# Reading a Helical Minibinder Against a DUF2000 Domain Protein

The target is a DUF2000 domain-containing protein from Actinomycetes.

Target sequence: MDGDGSSEPAPVRFTTKIAVLLRDDLLDWQRLNVTAFLVSGIAASNPELVGEPYADADGHGYLPMFRQPVLVFAGSRETLTSSFARVAGRGLAMSIFTSDLFATGNDRDNRAAVRAVPRDALDLVGLALHGPRNAVDKALKGARMHP

Starting binder: NGPNSPAARRAMRAILRQILRSLFRMAEAVRKDRGASAEERAERYSLMRQYLHGAVENLSRQAGLSPRNERQIRRIVMRAFRALVRANERAFAQ

This is the structural model for those sequences.
């Protein structure tokens, strides 16, 4: 039910989280690039997370973006391995990025690199997920907010 | 700089180190998967081969290496790949 009788707008609350976890040994440009790639899958798989187009005061339009925050975390190799296992064990969809993908130059070769490796041998440098707030928090236990 | 310049040699060594590290990790993953069938392993080797050719091309282009240097890197990488596949399959045959 809405907040009947209130003249103050309710604070915006998000029942889900969009989160990115990056390995803490990445170079700055790698962190930026990996984040962009990972969230593209989140957006494509969850179009309701993308808001309306922007417009400026002159009425010129711009592309829409996520309608809620993207939370970026960092962690060790062990943190990524643990979080990966928790996300997978909860049945939550995720995007992943492996160190092998820094060498490839196209989508087909990227998919081959991942397909060649069983799950427990993936050399993860990043992952992203979207899900209920508490599920995301539990999956990322041990990670720290990226500065 | 030319194909034998110090800069070219440094770039080639860095590329080789990166690709070979991935190759060794992938080959080890195949070896450790004792439950994989010969068909499943062959599929993984095919995917590894595709990855290796693409990685050599992409990293050589990014480093501005000559086609001659790219071919040299590819020869080294593919020779290592074939040796690792043979070693893996000998281990499975035992």
């Amino acid at each position: 039910m809405d907040g009947d009788g209130s003249s103050e707008p309710a604070p915006v609350r998000f029942t889900t989280k969009i989160a990115v976890l990056l390995r803490d040994d990445l170079l700055d440009w790698q962190r930026l690039n990996v984040t962009a790639f990972l969230v593209s899958g989140i957006a494509a798989s969850n179009p309701e997370l993308v808001g309306e187009p922007y417009a400026d005061a002159d009425g010129h339009g711009y592309l829409p973006m996520f309608r809620q925050p993207v939370l970026v975390f960092a962690g060790s190799r062990e943190t990524l391995t643990s979080s990966f296992a928790r996300v997978a064990g909860r049945g939550l969809a995720m995007s992943i990025f492996t160190s092998d993908l820094f060498a490839t130059g196209n989508d087909r070769d990227n998919r081959a690199a991942v397909r060649a490796v069983p799950r427990d041998a993936l050399d993860l440098v990043g992952l992203a997920l979207h899900g209920p707030r508490n599920a995301v928090d539990k999956a990322l236990k041990g990670a720290r907010m990226h500065p | 700089n030319g194909p034998n310049s110090p800069a070219a040699r440094r770039a080639m060594r860095a590329i080789l180190r990166q690709i070979l590290r991935s190759l060794f990790r992938m080959a080890e993953a195949v070896r450790k998967d004792r439950g994989a069938s010969a068909e499943e392993r062959a599929e993984r080797y095919s995917l590894m081969r595709q990855y290796l050719h693409g990685a050599v091309e992409n990293l050589s282009r990014q480093a501005g290496l000559s086609p001659r240097n790219e071919r040299q890197i590819r020869r080294i990488v593919m020779r290592a790949f074939r040796a690792l596949v043979r070693a893996n399959e000998r281990a499975f045959a035992q």

Every structure and every binding effect discussed here is predicted by computer, and none has been measured.

## Helices 1 and 2 at the target surface

Problem. Take the starting binder as the working design. Ala29, on helix 1, packs against the target's Pro118. Asn58, on helix 2, hydrogen-bonds through its side chain to the backbone of the target's Ala103 and lies against Thr104 and Gly105. The mutant carries p.Ala29Gly and p.Asn58Gly. Is this pair of swaps predicted to be tolerated without loss of affinity?

Solution. No, a large loss of affinity is predicted, and the working design stands. The model finds no placement of this mutant it can trust, so there are no new contacts to read. Glycine has no side chain, so the Asn58 hydrogen bond cannot form; that probably contributes, but the pair cannot be separated.

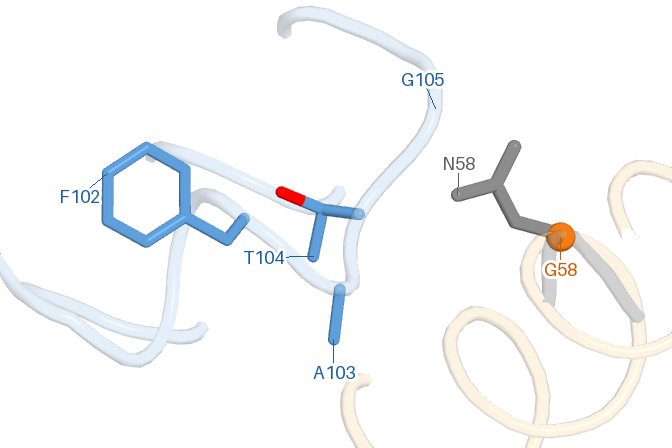
Close-up of p.Asn58Gly laid onto the earlier design's pose, with the target's Phe102, Ala103, Thr104 and Gly105 in blue, the old side chain in gray and the new residue in orange. Dashes in these pictures mark polar contacts in a single prediction; the description keeps to bonds found in a majority of the models.

Problem. Two helix 2 residues change together: p.Leu47Ala and p.Tyr51Phe. Leu47 packs on the target's Ala112, Arg115 and Ala116, while Tyr51 covers Asp100, Ala103, Thr104 and Ala113. How would you characterise the predicted impact on the bound state?

Solution. The bound state is predicted to be strongly stabilised, and both swaps enter the working design. Ala47 and Phe51 keep the target contacts of the residues they replace. Elsewhere, the binder's Met26 gains Ala116 and Arg44 gains Pro118, while Glu43 loses its salt bridge with Arg115. One inference is that Phe51 keeps the aromatic ring but sheds a hydroxyl that had no hydrogen bond to the target. The share owed to each swap stays unknown.

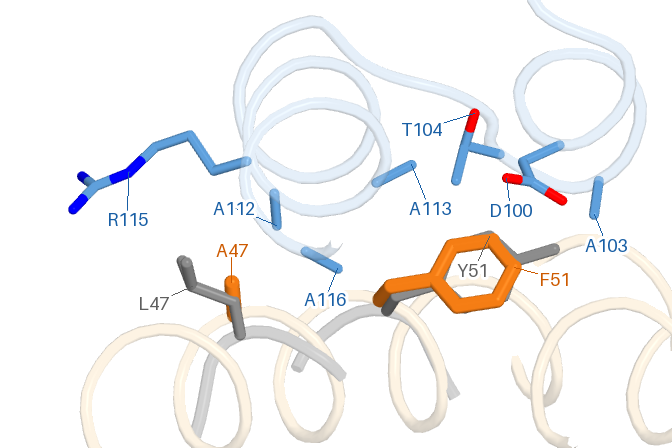
Close-up of p.Leu47Ala and p.Tyr51Phe, with the target's Asp100, Ala103, Thr104, Ala112, Ala113, Arg115 and Ala116.

Problem. Back on helix 1, the next mutant combines p.Ala29Met with p.Val30Phe. Ala29 still rests on the target's Pro118; its neighbour Val30 has no lasting contact with the target. Does this mutant retain less predicted affinity than the working design?

Solution. Yes, it is predicted to retain far less, and neither swap is kept. Met29 holds Pro118 and adds Ala121, but the binder's Arg44 lets go of Pro118, and Phe30 finds no steady partner. Both new side chains are much larger than the old ones, so crowding is a plausible cause, though the test cannot say at which position.

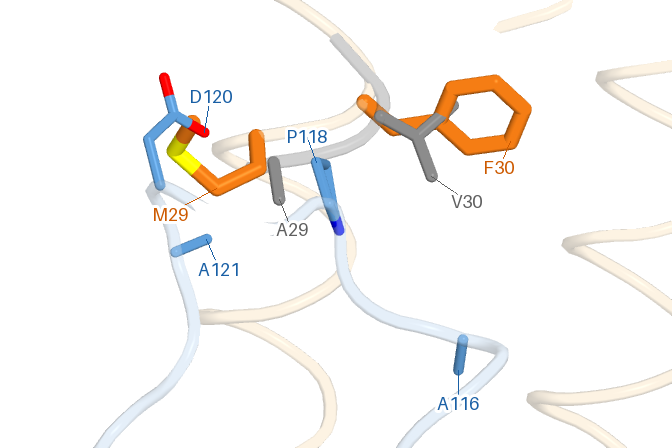
Close-up of p.Ala29Met and p.Val30Phe, with the target's Ala116, Pro118, Asp120 and Ala121.

## The body of helix 2, and helix 3

Problem. In the working design, Gln50 sits within helix 2 and packs on the target's Arg108 and Ala112. Is p.Gln50Pro predicted to be tolerated without loss of affinity?

Solution. No, affinity is predicted to fall sharply, so Gln50 stays. Pro50 keeps Ala112 but loses Arg108, and Phe51 next door loses Ala103. The salt bridge between the binder's Glu43 and the target's Arg115 returns, evidently without rescuing the mutant. Proline lacks the backbone hydrogen that a helix normally uses, so a disturbed helix 2 is the likely reason.

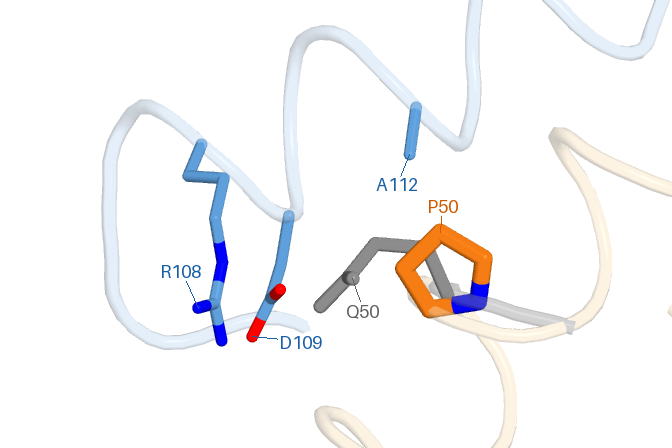
Close-up of p.Gln50Pro, with the target's Arg108, Asp109 and Ala112.

Problem. Ala87 lies on helix 3 and makes no steady contact with the target. The swap p.Ala87Glu puts a negative charge there. How would you characterise its predicted impact on the bound state?

Solution. The bound state is predicted to be essentially unaltered, and the swap is not carried forward. Glu87 makes no steady target contact either, which fits a position outside the interface.

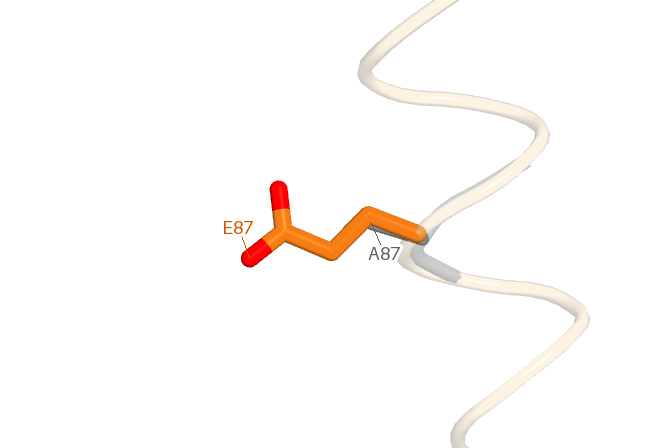
Close-up of p.Ala87Glu, where no target residue is close enough to be drawn.

## Around the target's Ala103

Problem. This mutant pairs p.Gln18Ile on helix 1 with p.Ala55Phe on helix 2. Gln18 only grazes the target's Phe102 and Ala103, whereas Ala55 packs directly on Ala103. Does the mutant retain less predicted affinity than the working design?

Solution. Yes, far less is predicted, and the working design is unchanged. The model offers no reliable pose, so the new contacts cannot be described. Phenylalanine is much bulkier than alanine and may not fit against Ala103, but p.Gln18Ile could share the blame.

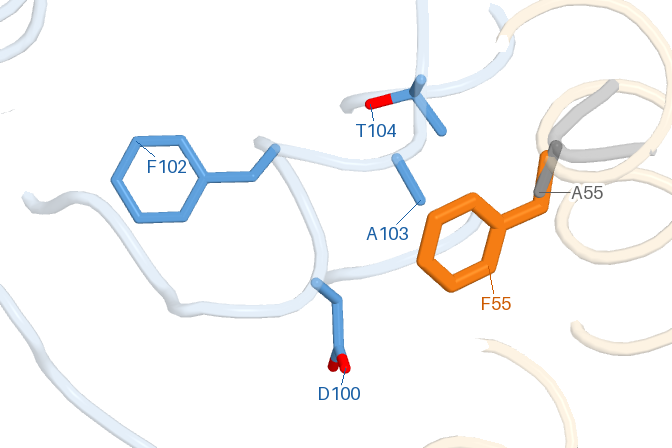
Close-up of p.Ala55Phe laid onto the earlier design's pose, with the target's Asp100, Phe102, Ala103 and Thr104.

Problem. Further along helix 2, Leu59 also packs on the target's Ala103. Is p.Leu59Phe predicted to be tolerated without loss of affinity?

Solution. No, some affinity is predicted to be lost, and Leu59 remains. Phe59 has no steady contact with the target. Both residues are hydrophobic, so the likelier problem is the size or shape of the flat ring.

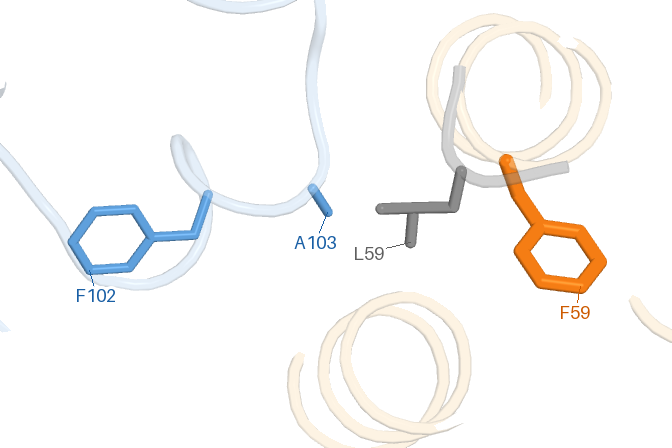
Close-up of p.Leu59Phe, with the target's Phe102 and Ala103.

Problem. Asn58 returns, this time alone. Its side chain still hydrogen-bonds to the backbone of Ala103 and packs on Thr104 and Gly105 of the target. How would you characterise the predicted impact of p.Asn58Glu on the bound state?

Solution. The bound state is predicted to be strongly destabilised, and Asn58 is retained. Again no dependable pose emerges. Glutamate is longer than asparagine and negatively charged, so it probably cannot take over the same snug, neutral role.

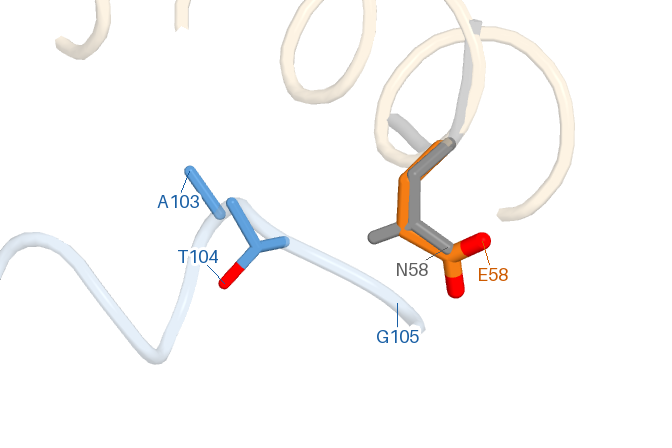
Close-up of p.Asn58Glu laid onto the earlier design's pose, with the target's Ala103, Thr104 and Gly105.

Problem. Now p.Ala29Gln on helix 1 joins p.Phe51Arg on helix 2. Ala29 packs on the target's Pro118, and Phe51 on Asp100, Ala103, Thr104 and Ala113. Does this mutant retain less predicted affinity than the working design?

Solution. Yes, it is predicted to retain far less, and both original residues stay. The model cannot place the mutant with confidence. Arginine brings charge where an aromatic ring had covered a largely nonpolar patch, a likely cost, although the glutamine swap may matter too.

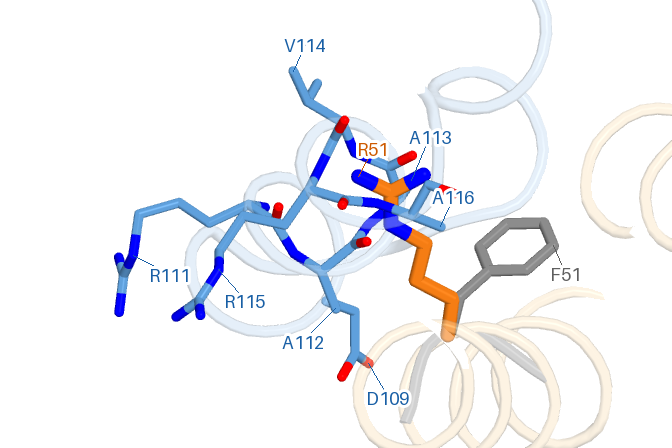
Close-up of p.Phe51Arg laid onto the earlier design's pose, with target residues including Asp109, Ala112, Ala113 and Ala116.

## Helix 1 at Asp100 and Pro118, and Leu59 again

Problem. Ser22, on helix 1, hydrogen-bonds to the target's Asp100. Is p.Ser22Asp predicted to be tolerated without loss of affinity?

Solution. No, a large loss is predicted, and Ser22 stays. Asp22 still packs on Asp100, but now sets one negative charge beside another. The binder's Arg25 gains a hydrogen bond to Ser99 and Arg44 gains Ala116, yet these do not make up the loss. Charge repulsion is the natural inference.

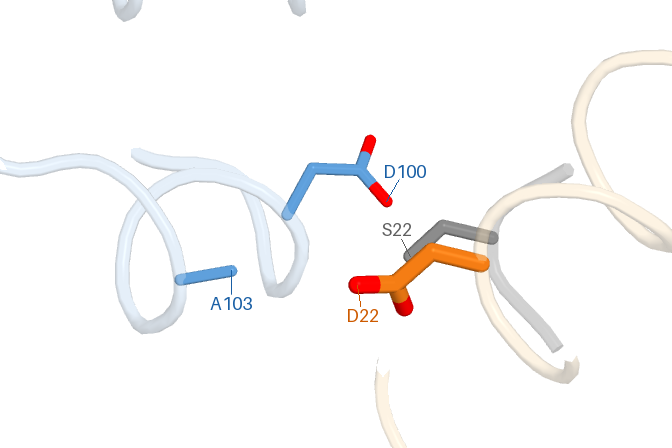
Close-up of p.Ser22Asp, with the target's Asp100 and Ala103.

Problem. Leu59, packed on the target's Ala103, is tested with a flexible side chain instead of a ring. How would you characterise the predicted impact of p.Leu59Met on the bound state?

Solution. The bound state is predicted to be destabilised, and leucine is kept. Met59 still packs on Ala103, so the contacts do not explain the loss.

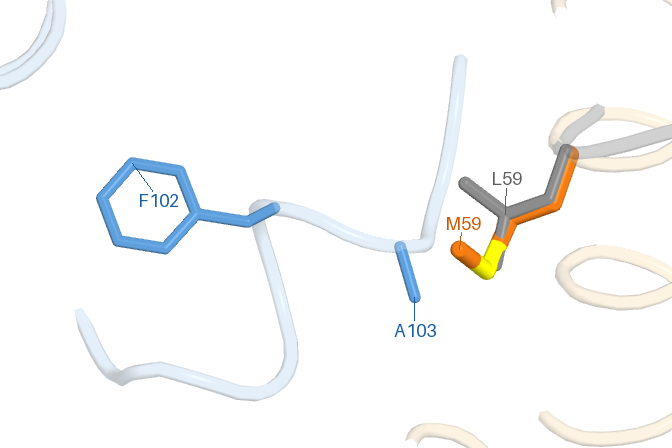
Close-up of p.Leu59Met, with the target's Phe102 and Ala103.

Problem. Ala29, resting on the target's Pro118, now changes by itself. Does the p.Ala29Val mutant retain less predicted affinity than the working design?

Solution. Yes, far less is predicted, so alanine stays. Val29 keeps Pro118 and adds Ala121, but Arg25 loses its packing on Asp123 and Met26 loses Ala113. The larger side chain may push its neighbours out of place: a contact gained locally need not pay for those lost nearby.

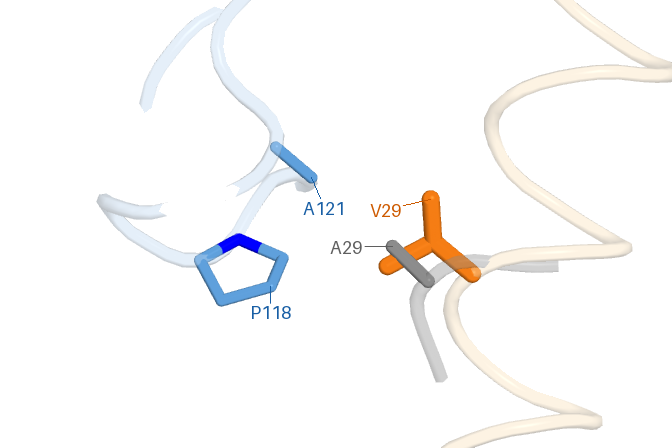
Close-up of p.Ala29Val, with the target's Pro118 and Ala121.

Problem. Arg25, on helix 1, forms salt bridges with the target's Asp100 and Asp123 and packs on Asp123. Is p.Arg25Ala predicted to be tolerated without loss of affinity?

Solution. No, affinity is predicted to drop, and Arg25 remains. Ala25 has no steady contact with the target. The likely reason is plain: alanine has no charge to pair with the two aspartates.

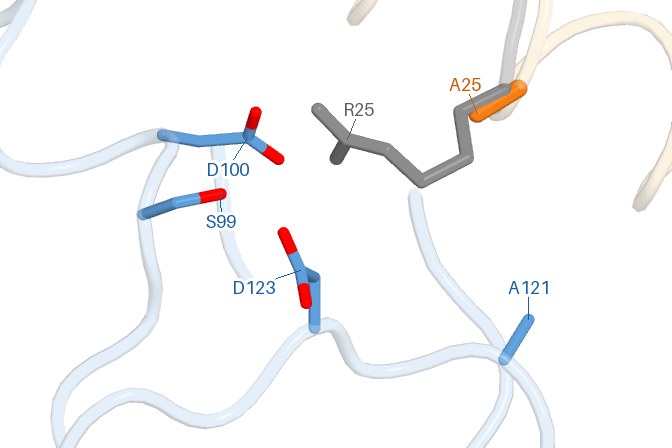
Close-up of p.Arg25Ala, with the target's Ser99, Asp100, Ala121 and Asp123.

## Helix 1, the loop and helix 2

Problem. Val30, on helix 1, has no steady target contact. The swap p.Val30Thr keeps a similar size but adds a hydroxyl. How would you characterise its predicted impact on the bound state?

Solution. The bound state is predicted to be stabilised, and Thr30 joins the working design. Thr30 just grazes the target's Ala116, and the binder's Arg44 now packs there too. A small, partly polar side chain seems to suit this margin, though such light contacts explain the gain only in part.

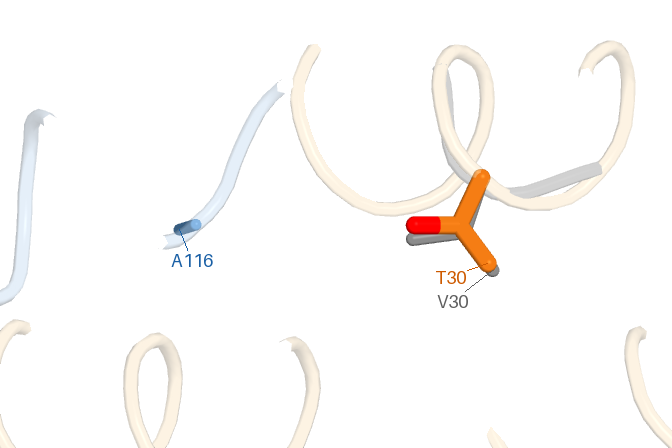
Close-up of p.Val30Thr, with the target's Ala116.

Problem. Asp33, in the loop after helix 1, lightly touches the target's Pro118. Does the p.Asp33His mutant retain less predicted affinity than the working design?

Solution. Yes, it is predicted to retain less, and Asp33 stays. His33 has no steady target contact, while Arg44 loses Ala116 and Phe51 loses Ala112. Those losses fit the outcome, but why a loop swap should cause them is not clear.

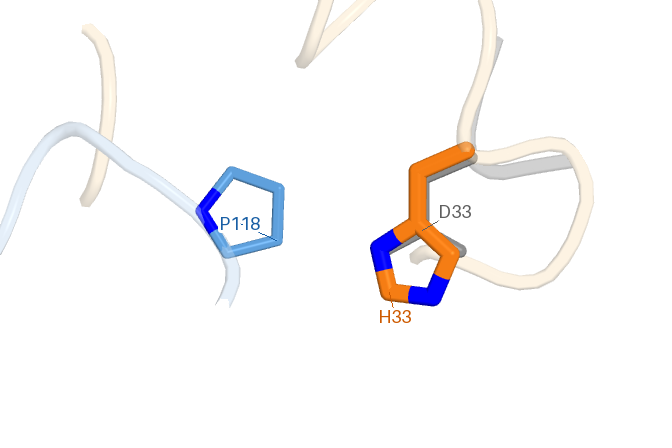
Close-up of p.Asp33His, with the target's Pro118.

Problem. Ala55, on helix 2, packs on the target's Ala103, and now changes alone. Is p.Ala55Tyr predicted to be tolerated without loss of affinity?

Solution. No, a large loss is predicted, and Ala55 is kept. No trustworthy pose results. Tyrosine, like the phenylalanine tried here earlier, is far bulkier than alanine, so lack of room is the likely reason.

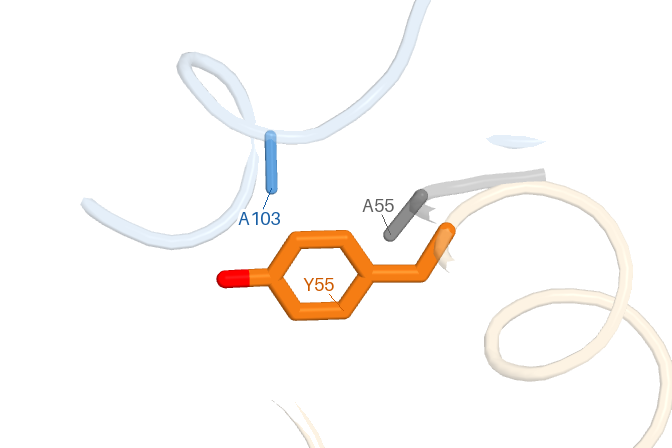
Close-up of p.Ala55Tyr, with the target's Ala103.

## The design that emerges

The best design overall is the working design with p.Leu47Ala, p.Tyr51Phe and p.Val30Thr, predicted to bind far better than the starting binder.

Final design: NGPNSPAARRAMRAILRQILRSLFRMAEATRKDRGASAEERAERYSAMRQFLHGAVENLSRQAGLSPRNERQIRRIVMRAFRALVRANERAFAQ

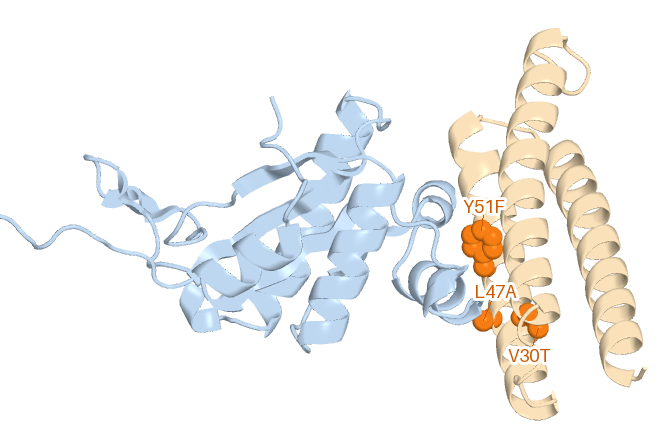
The whole final complex, with the target in pale blue, the binder in pale orange and the side chains that differ from the start as orange spheres.

## What this target wants from a binder

The predictions favor a closely fitted pair of helices. On helix 2, an aromatic, uncharged residue at 51 suits the patch around the target's Ala103 and Ala113, and alanine at 47 goes well with it, though those two swaps were only tested together. Position 55 calls for something small against Ala103, position 59 favors leucine over phenylalanine or methionine, and position 58 favors asparagine, which reaches the backbone of Ala103. Proline is best kept out of position 50.

On helix 1, the target's Asp100 and Asp123 favor a positive charge at 25 and a neutral hydrogen-bonding residue at 22; a negative charge at 22 is best avoided. Alanine at 29 is favored against Pro118, since valine alone is predicted to cost much affinity and every other swap there came in a losing pair. Threonine is favored at 30. The salt bridge to the target's Arg115 looks dispensable: it vanishes in a much improved mutant and returns in a much weakened one. The broader lesson is to judge a swap by what its neighbours keep as well as by what it touches itself.